Side-chain edits at the interface of a nanobody and a Microcystis protein

The target is an antitoxin Xre/MbcA/ParS-like toxin-binding domain-containing protein from Microcystis aeruginosa, or possibly one domain of it: MRLNHQVLGLSVNEELVYPAWQFIDGKVLSVLDQVLAVLKEDGAWTQMLFLLTGDIRLEGATPLEKLQKGEIEPVVLAAKCYGSHM

The binder is a 126-residue nanobody, numbered sequentially rather than by an antibody scheme, and starts as: QVQLVESGGGPVEAGGSLRLSCAASGRISSSDFLAWFRQAPGKEREFLSVLLWSSGATSIADSVKGRFTMSRDPAKITVYLQMNGLKPEDTAVYYCAAFDIGSNLYSGRSFTVDDWGQGTQVTVSS

Predicted starting complex, target first:
Amino acid sequence: MRLNHQVLGLSVNEELVYPAWQFIDGKVLSVLDQVLAVLKEDGAWTQMLFLLTGDIRLEGATPLEKLQKGEIEPVVLAAKCYGSHM
Amino acid sequence: QVQLVESGGGPVEAGGSLRLSCAASGRISSSDFLAWFRQAPGKEREFLSVLLWSSGATSIADSVKGRFTMSRDPAKITVYLQMNGLKPEDTAVYYCAAFDIGSNLYSGRSFTVDDWGQGTQVTVSS
Repeated sequence: MRLNHQVLGLSVNEELVYPAWQFIDGKVLSVLDQVLAVLKEDGAWTQMLFLLTGDIRLEGATPLEKLQKGEIEPVVLAAKCYGSHM
Repeated sequence: QVQLVESGGGPVEAGGSLRLSCAASGRISSSDFLAWFRQAPGKEREFLSVLLWSSGATSIADSVKGRFTMSRDPAKITVYLQMNGLKPEDTAVYYCAAFDIGSNLYSGRSFTVDDWGQGTQVTVSS
């Protein structure tokens, strides 16, 4: 198969695991790759931390919650601010 | 459900060592991961290490590889972060978190900032 979708893979000692929440109806949450691209300089566990942590820029919601509701642009903006400012 | 209590922080001189503990109350599933994060003043939280509870396998962030190690004590349901060669830039509040990232859609746990405890403060002086 030639399916080349960006997904978040987490590595613990040679084991690679994929969080189940990034799949909807067996398909990758399509907007996730936009966020991962913004965070590409960060390791996978840091990307996971961003997605699962409540963010004041998102009114306390997690980026993942917003993505699941289709609210993509606020998450991309928050990702651009993540780790790049103090 | 599961509550995590960090301890072992405190003041330490540069070059010193410190071992943090994260004790879990309640049950930890074999598919659970436990992780250490930290947040320095004015910075975003930073991933440090993760441990898969079932096997004890770990992964350490490149920024602290060689200085920090993570371990567990299954009998005490506790994970540890051994920090050696401490530097002033390691000053931060250190947090642990537990989560399940497997394929179980019904019982997966997530964490938010509200799921994080107070953490334990590490202050490294010169």

The site includes helical target residues such as Ala20, Trp21, Trp45, Met48, Leu49 and Leu52, strand residues such as Ser11, Val12 and Val17, and loop residues such as Asn13, Pro19, Arg57 and Met86. All structures and binding effects described here, however plausible, are computed rather than measured. Each step is compared with the working design, the best variant up to that point.

The first step makes S59T in CDR2. The starting design has no reliable pose, so the contacts of its Ser59 are unknown. Predicted binding is essentially unchanged, and the edit is dropped. Thr59 hydrogen bonds to the target backbone at Ser11 and Asn13, but may add little because serine already offers a hydroxyl.

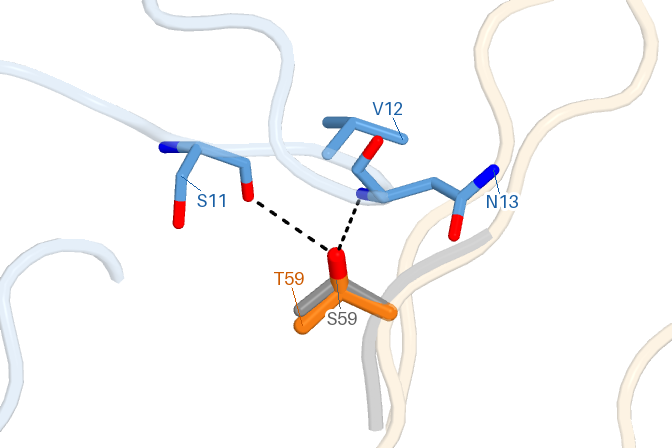
S59T near target Ser11, Val12 and Asn13, with the old side chain gray, the new one orange and target residues blue. Throughout, dashed lines are the polar contacts of just the one model drawn; a bond that most other predictions lack is treated as absent in the text.

F33Y adds a hydroxyl to Phe33 in CDR1, whose contacts are likewise unknown. The edit is predicted to strengthen binding and enters the working design. Tyr33 rests against target Val12 and Trp45. Its ring suits these nonpolar partners, although the contacts do not show why the hydroxyl helps.

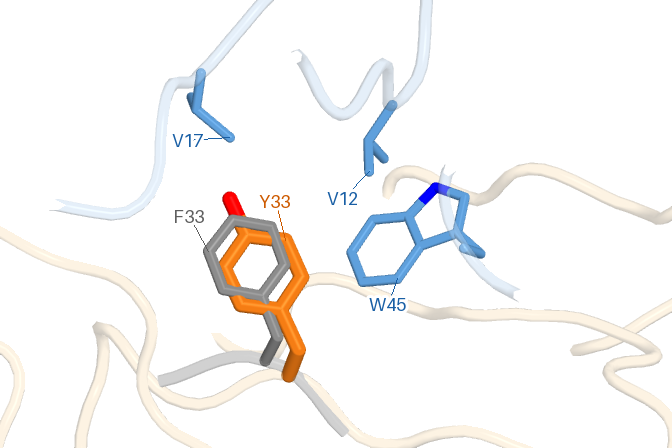
F33Y with target Val12, Val17 and Trp45.

In CDR3, F99L replaces a ring that lies against target Trp45 and Met48. Predicted affinity is about the same, so the binder keeps Phe99. Leucine only grazes these partners, suggesting that close packing here is not essential at this stage.

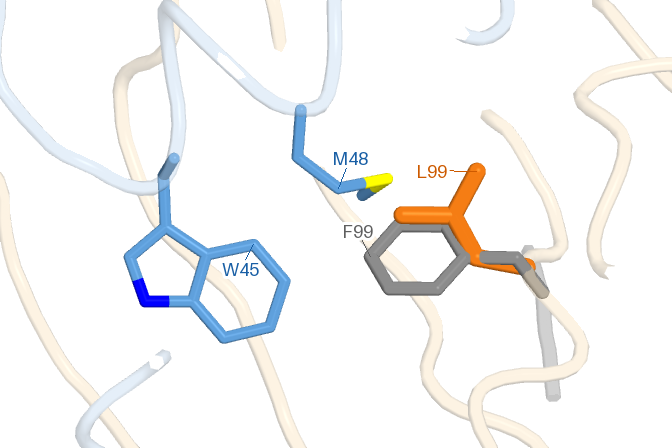
F99L beside target Trp45 and Met48.

S107G+S110G removes two CDR3 side chains: Ser107 has no lasting target contact, and Ser110 brushes target Leu52 and Thr62. The calculation shows no clear preference, and neither edit is kept. Gly107 remains free, Gly110 still brushes Leu52, and binder Ile101 gains packing against target Leu10. The serines appear to contribute little in this design.

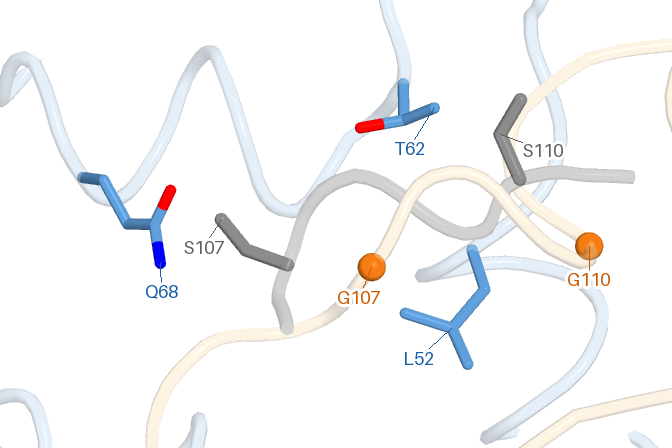
S107G+S110G with target Leu52, Thr62 and Gln68.

S59I+I101L alters binder Ser59, which hydrogen bonds to the backbone of target Ser11, and binder Ile101, which sits against target Val17. Predicted binding is greatly reduced, and the pair is discarded. The variant cannot be placed reliably. Losing the serine hydroxyl is a plausible cause, but the two edits are not separated.

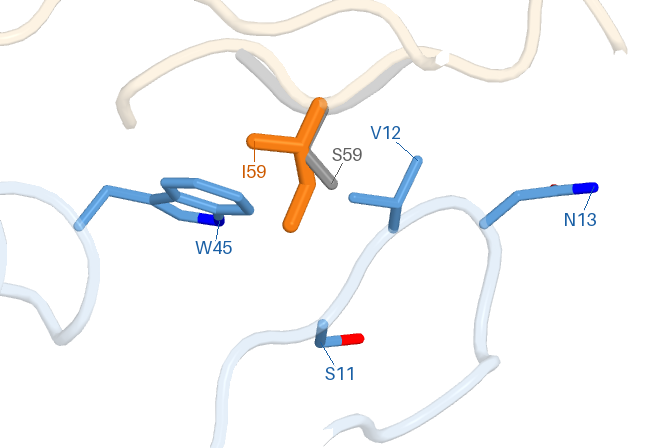
S59I laid onto the earlier design's pose, near target Ser11, Asn13 and Trp45.

The next step is A57T+F111W. Binder Ala57 lightly touches target Val12 and Asn13, while Phe111 in CDR3 packs against target Met48 and Leu52 and shares a backbone hydrogen bond with the latter. The result is a large predicted loss, and both edits are dropped. No dependable pose emerges; either larger side chain might crowd the interface.

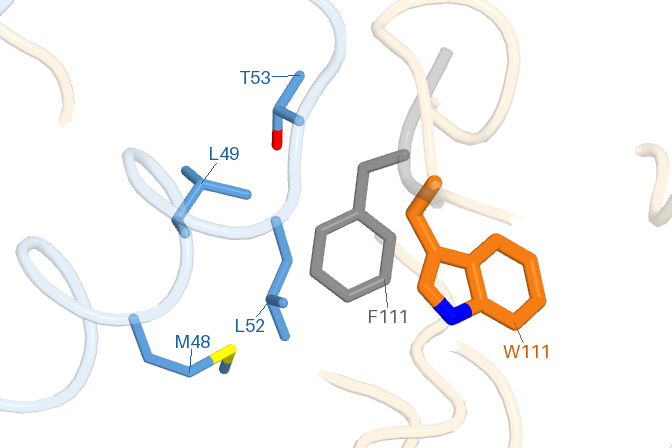
F111W among target Met48, Leu49, Leu52 and Thr53.

S103T+F111Y changes binder Ser103, which has no stable target contact, and again the ring lying on target Met48 and Leu52. Predicted binding is about level, leaving the working design as it is. Neither new residue holds a steady contact, which suggests that the Phe111 interactions are dispensable for now.

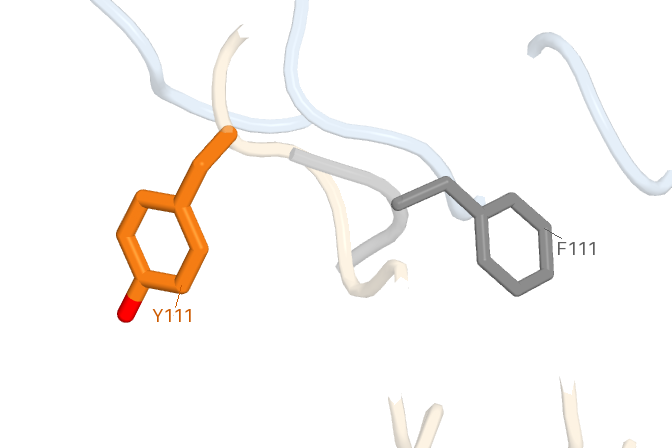
F111Y, with the old binder laid onto the new pose and no target residue close enough to draw.

G102Y puts a ring on Gly102, a CDR3 residue with no persistent target contact. Predicted affinity is lower, and glycine stays. With no trustworthy pose the reason is uncertain, but the loop may need glycine's small size or backbone freedom.

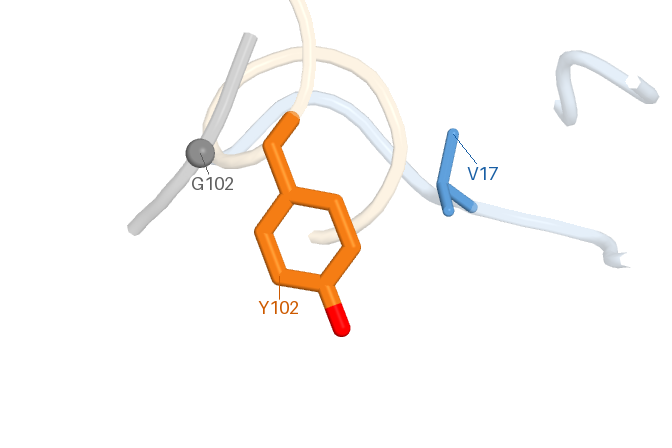
G102Y laid onto the earlier design's pose, near target Val17.

S59V replaces only the binder serine that bonds to the backbone of target Ser11. It is strongly disfavored by the calculation and is not kept. The pose becomes uncertain. Valine resembles the threonine tolerated in the starting design but lacks its hydroxyl, pointing to a need for hydrogen bonding here.

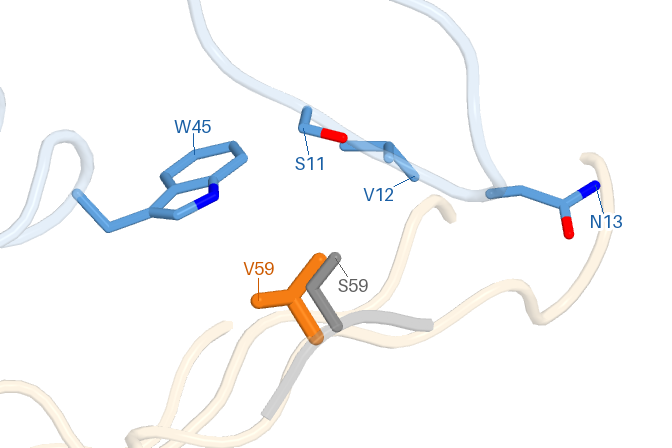
S59V with target Ser11, Val12, Asn13 and Trp45.

S59G+G102R removes the same side chain from its bond with target Ser11 and puts arginine at the noncontacting binder Gly102. The pair is predicted to weaken binding greatly and is set aside. No reliable pose is found. A missing hydroxyl and a constrained loop would each fit earlier steps, so neither edit can be singled out.

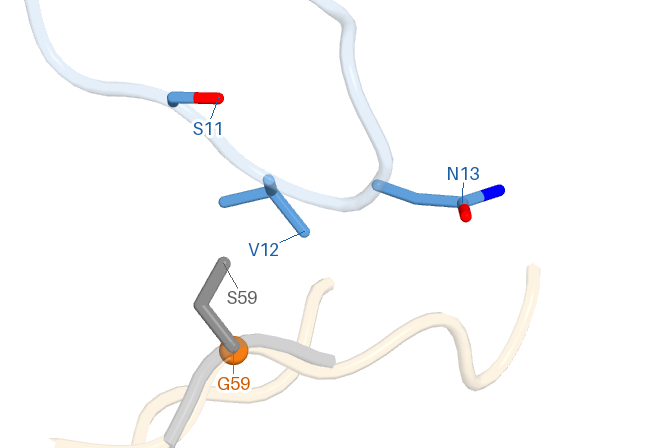
S59G laid onto the earlier design's pose, beside target Ser11, Val12 and Asn13.

F111T exchanges the binder ring on target Met48 and Leu52 for a small polar side chain. Predicted binding is effectively unchanged, and Phe111 remains. Thr111 makes no lasting contact, and binder Phe99 loses its packing against target Trp45. Again the ring at 111 seems to be optional.

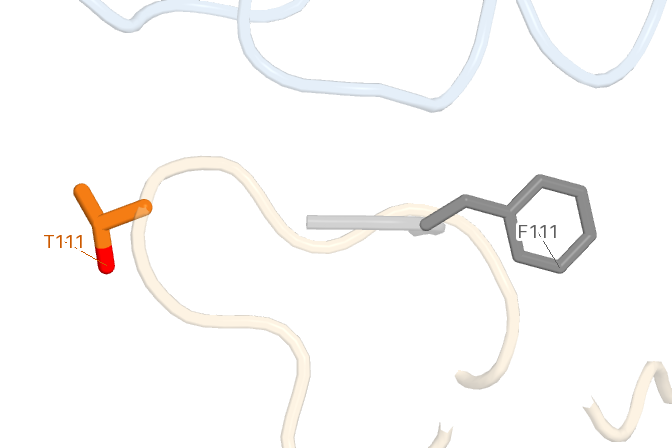
F111T, with the old binder laid onto the new pose and no target residue within drawing range.

N104I replaces Asn104, a polar CDR3 residue without a steady target partner. Predicted binding is greatly improved, and the working design now carries F33Y+N104I. The pose shifts: Ile104 packs against target Met48 and Leu52, and its backbone hydrogen bonds to target Trp21. Binder Leu105 gains packing against target Val17 and Pro19, and the backbone of binder Phe47 bonds to target Thr46. Isoleucine probably anchors the loop on a nonpolar patch where burying an amide would be costly.

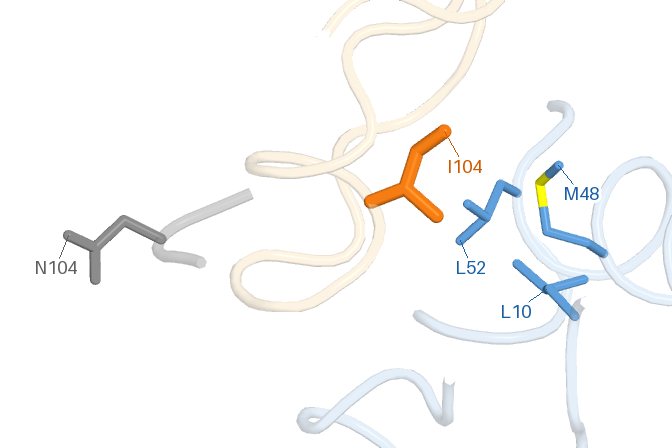
N104I with target Leu10, Met48 and Leu52, the old binder laid onto the new pose.

L105V shortens binder Leu105, which lies against target Val17 and Pro19 and forms backbone hydrogen bonds with target Ala20 and Trp21. Predicted affinity hardly moves, and the edit is not adopted. Valine preserves the packing and the Ala20 bond. Elsewhere, binder Ala57 meets target Asn13 and binder Ser59 bonds to target Ser11, while binder Tyr33 and Phe99 lose their packing against target Trp45 and Met48, respectively. These changes may cancel.

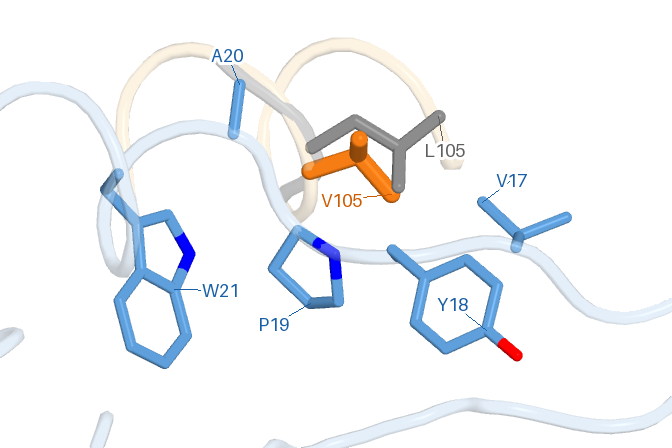
L105V alongside target Val17, Pro19, Ala20 and Trp21.

L105D+Y106R introduces charges at that leucine, on target Val17 and Pro19, and at binder Tyr106, which rests on target Ala20. A large predicted loss follows, and the pair is rejected. The variant has no dependable pose. Either charge could be poorly accommodated against these nonpolar partners.

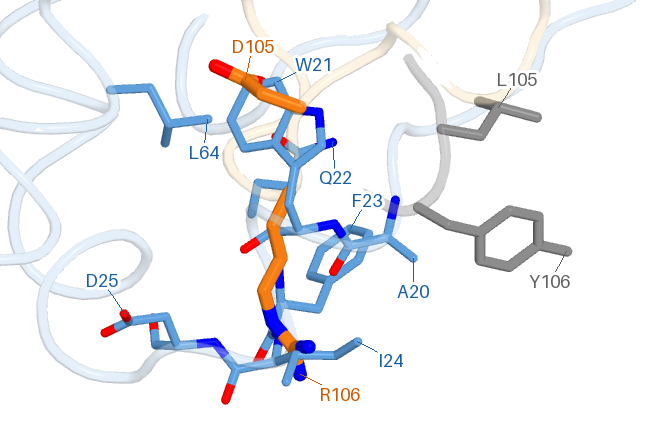
L105D+Y106R laid onto the earlier design's pose, with target residues including Ala20, Trp21 and Leu64.

L105V+F111L combines the shortening beside target Val17 and Pro19 with an edit to binder Phe111, which now contacts target Met48, Leu49 and Leu52. Predicted affinity is much higher, and both edits join the working design. Val105 keeps its backbone bond to target Ala20 but not the packing, Leu111 retains packing and a backbone bond with target Leu52, and binder Phe47 loses its bond to target Thr46. Since L105V alone is neutral, F111L appears necessary, either by itself or in concert with valine. Smaller side chains may let the loop settle, but the contacts do not explain the gain.

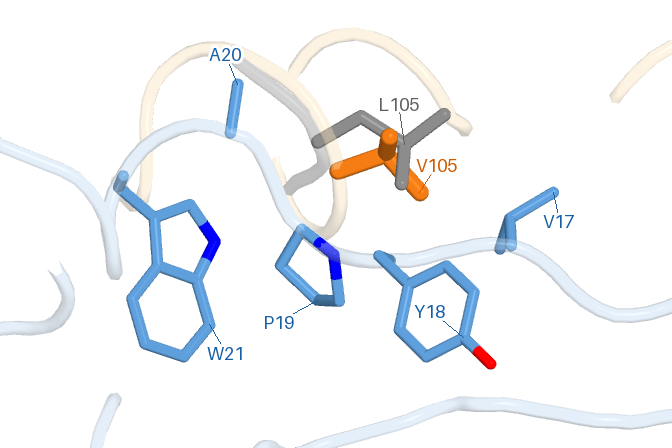
The L105V edit of the pair, with target Val17, Pro19, Ala20 and Trp21.

S103N+S110G changes binder Ser103, which grazes target Trp21, and binder Ser110, which grazes target Leu52, Gly54 and Thr62. The calculation strongly disfavors the pair, so both serines stay. Asn103 still brushes Trp21, and Gly110 brushes Leu52 and Thr62, leaving the loss unexplained. S110G is tolerated in an earlier step, but with a different partner edit and working design.

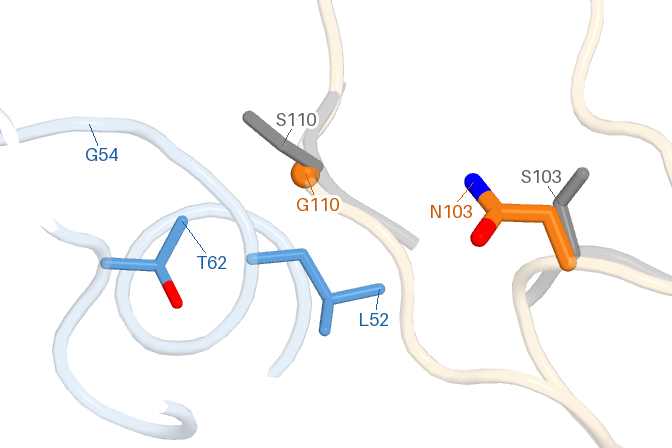
S103N+S110G with target Leu52, Gly54 and Thr62.

S59L replaces binder Ser59, now hydrogen bonded to the backbone of target Asn13. Predicted binding is sharply reduced, and serine is retained. The pose shifts, Leu59 only skims target Ser11 and Trp45, and binder Val50 loses its packing against target Val12. As with valine, the likely problem is a side chain unable to bond to the target backbone.

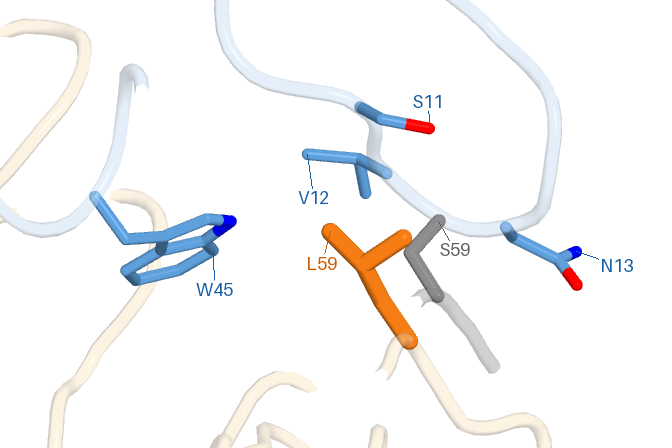
S59L near target Ser11, Val12, Asn13 and Trp45.

S55G+R109Y alters Ser55 in CDR2, which has no stable target contact, and Arg109 in CDR3, which lightly touches target Leu52. Predicted affinity is much lower, and neither edit is carried forward. Gly55 remains free, Tyr109 touches Leu52 only lightly, and binder Val105 gains packing against target Pro19. These contacts do not account for the loss.

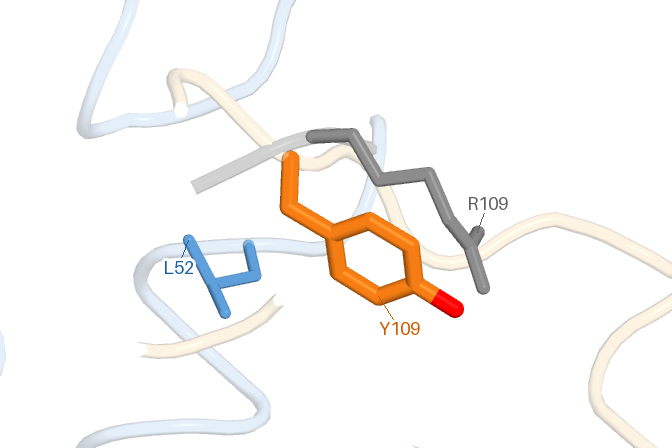
R109Y beside target Leu52.

Y33D substitutes a carboxylate for the binder ring lying on target Val12 and Trp45. The edit is predicted to weaken binding greatly, and tyrosine stays. Asp33 has no steady contact, and binder Val50 and Phe99 lose their packing against target Val12 and Trp45, respectively. Binder Ala57 and Thr58 gain contacts with target Asn13, while the Ser59 bond moves from there to target Ser11. The ring probably supports a nonpolar cluster that a short, charged side chain cannot.

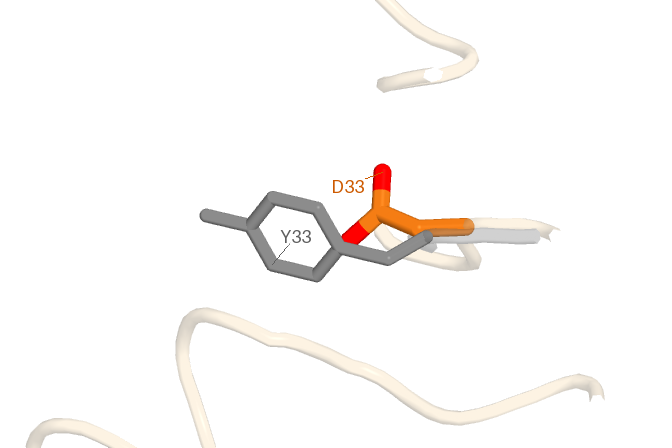
Y33D, with the old binder laid onto the new pose and no target residue near enough to show.

The best design overall carries F33Y+N104I+L105V+F111L, with a confidently modelled interface and predicted binding greatly improved over the start: QVQLVESGGGPVEAGGSLRLSCAASGRISSSDYLAWFRQAPGKEREFLSVLLWSSGATSIADSVKGRFTMSRDPAKITVYLQMNGLKPEDTAVYYCAAFDIGSIVYSGRSLTVDDWGQGTQVTVSS

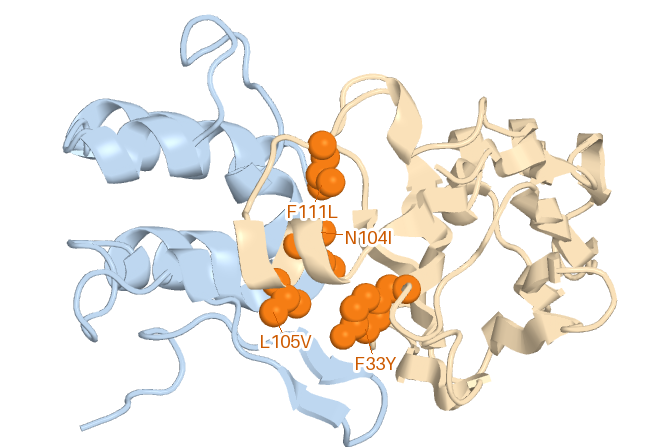
The final complex, with the target pale blue, the binder pale orange and side chains that differ from the start as orange spheres.

The predictions favor a binder that covers the target's nonpolar surface at Val12, Trp45, Met48 and Leu52. Binder Tyr33, Val50 and Leu52 gather around target Val12, while binder Phe99 and Ile104 meet target Trp45 and Met48. The unedited framework also takes part: Phe37 and Trp116 lie on target Leu49, Phe47 lies on target Trp45, and Glu44 forms a salt bridge with target Arg57 and, with binder Lys43 and Glu46, contacts target Met86.

Among the binder's edited positions, the calculation prefers tyrosine at 33, nonpolar isoleucine at 104, and a small hydroxyl side chain at 59 to bond with the target backbone. It favors valine at 105 together with leucine at 111, their backbones bonded to target Ala20 and Leu52. It argues against aspartate at 33, aliphatic residues at 59, bulk at 102 and paired charges at 105 and 106. Lightly contacting loop positions also call for caution, since paired edits there can bring large predicted losses with little visible change at the interface.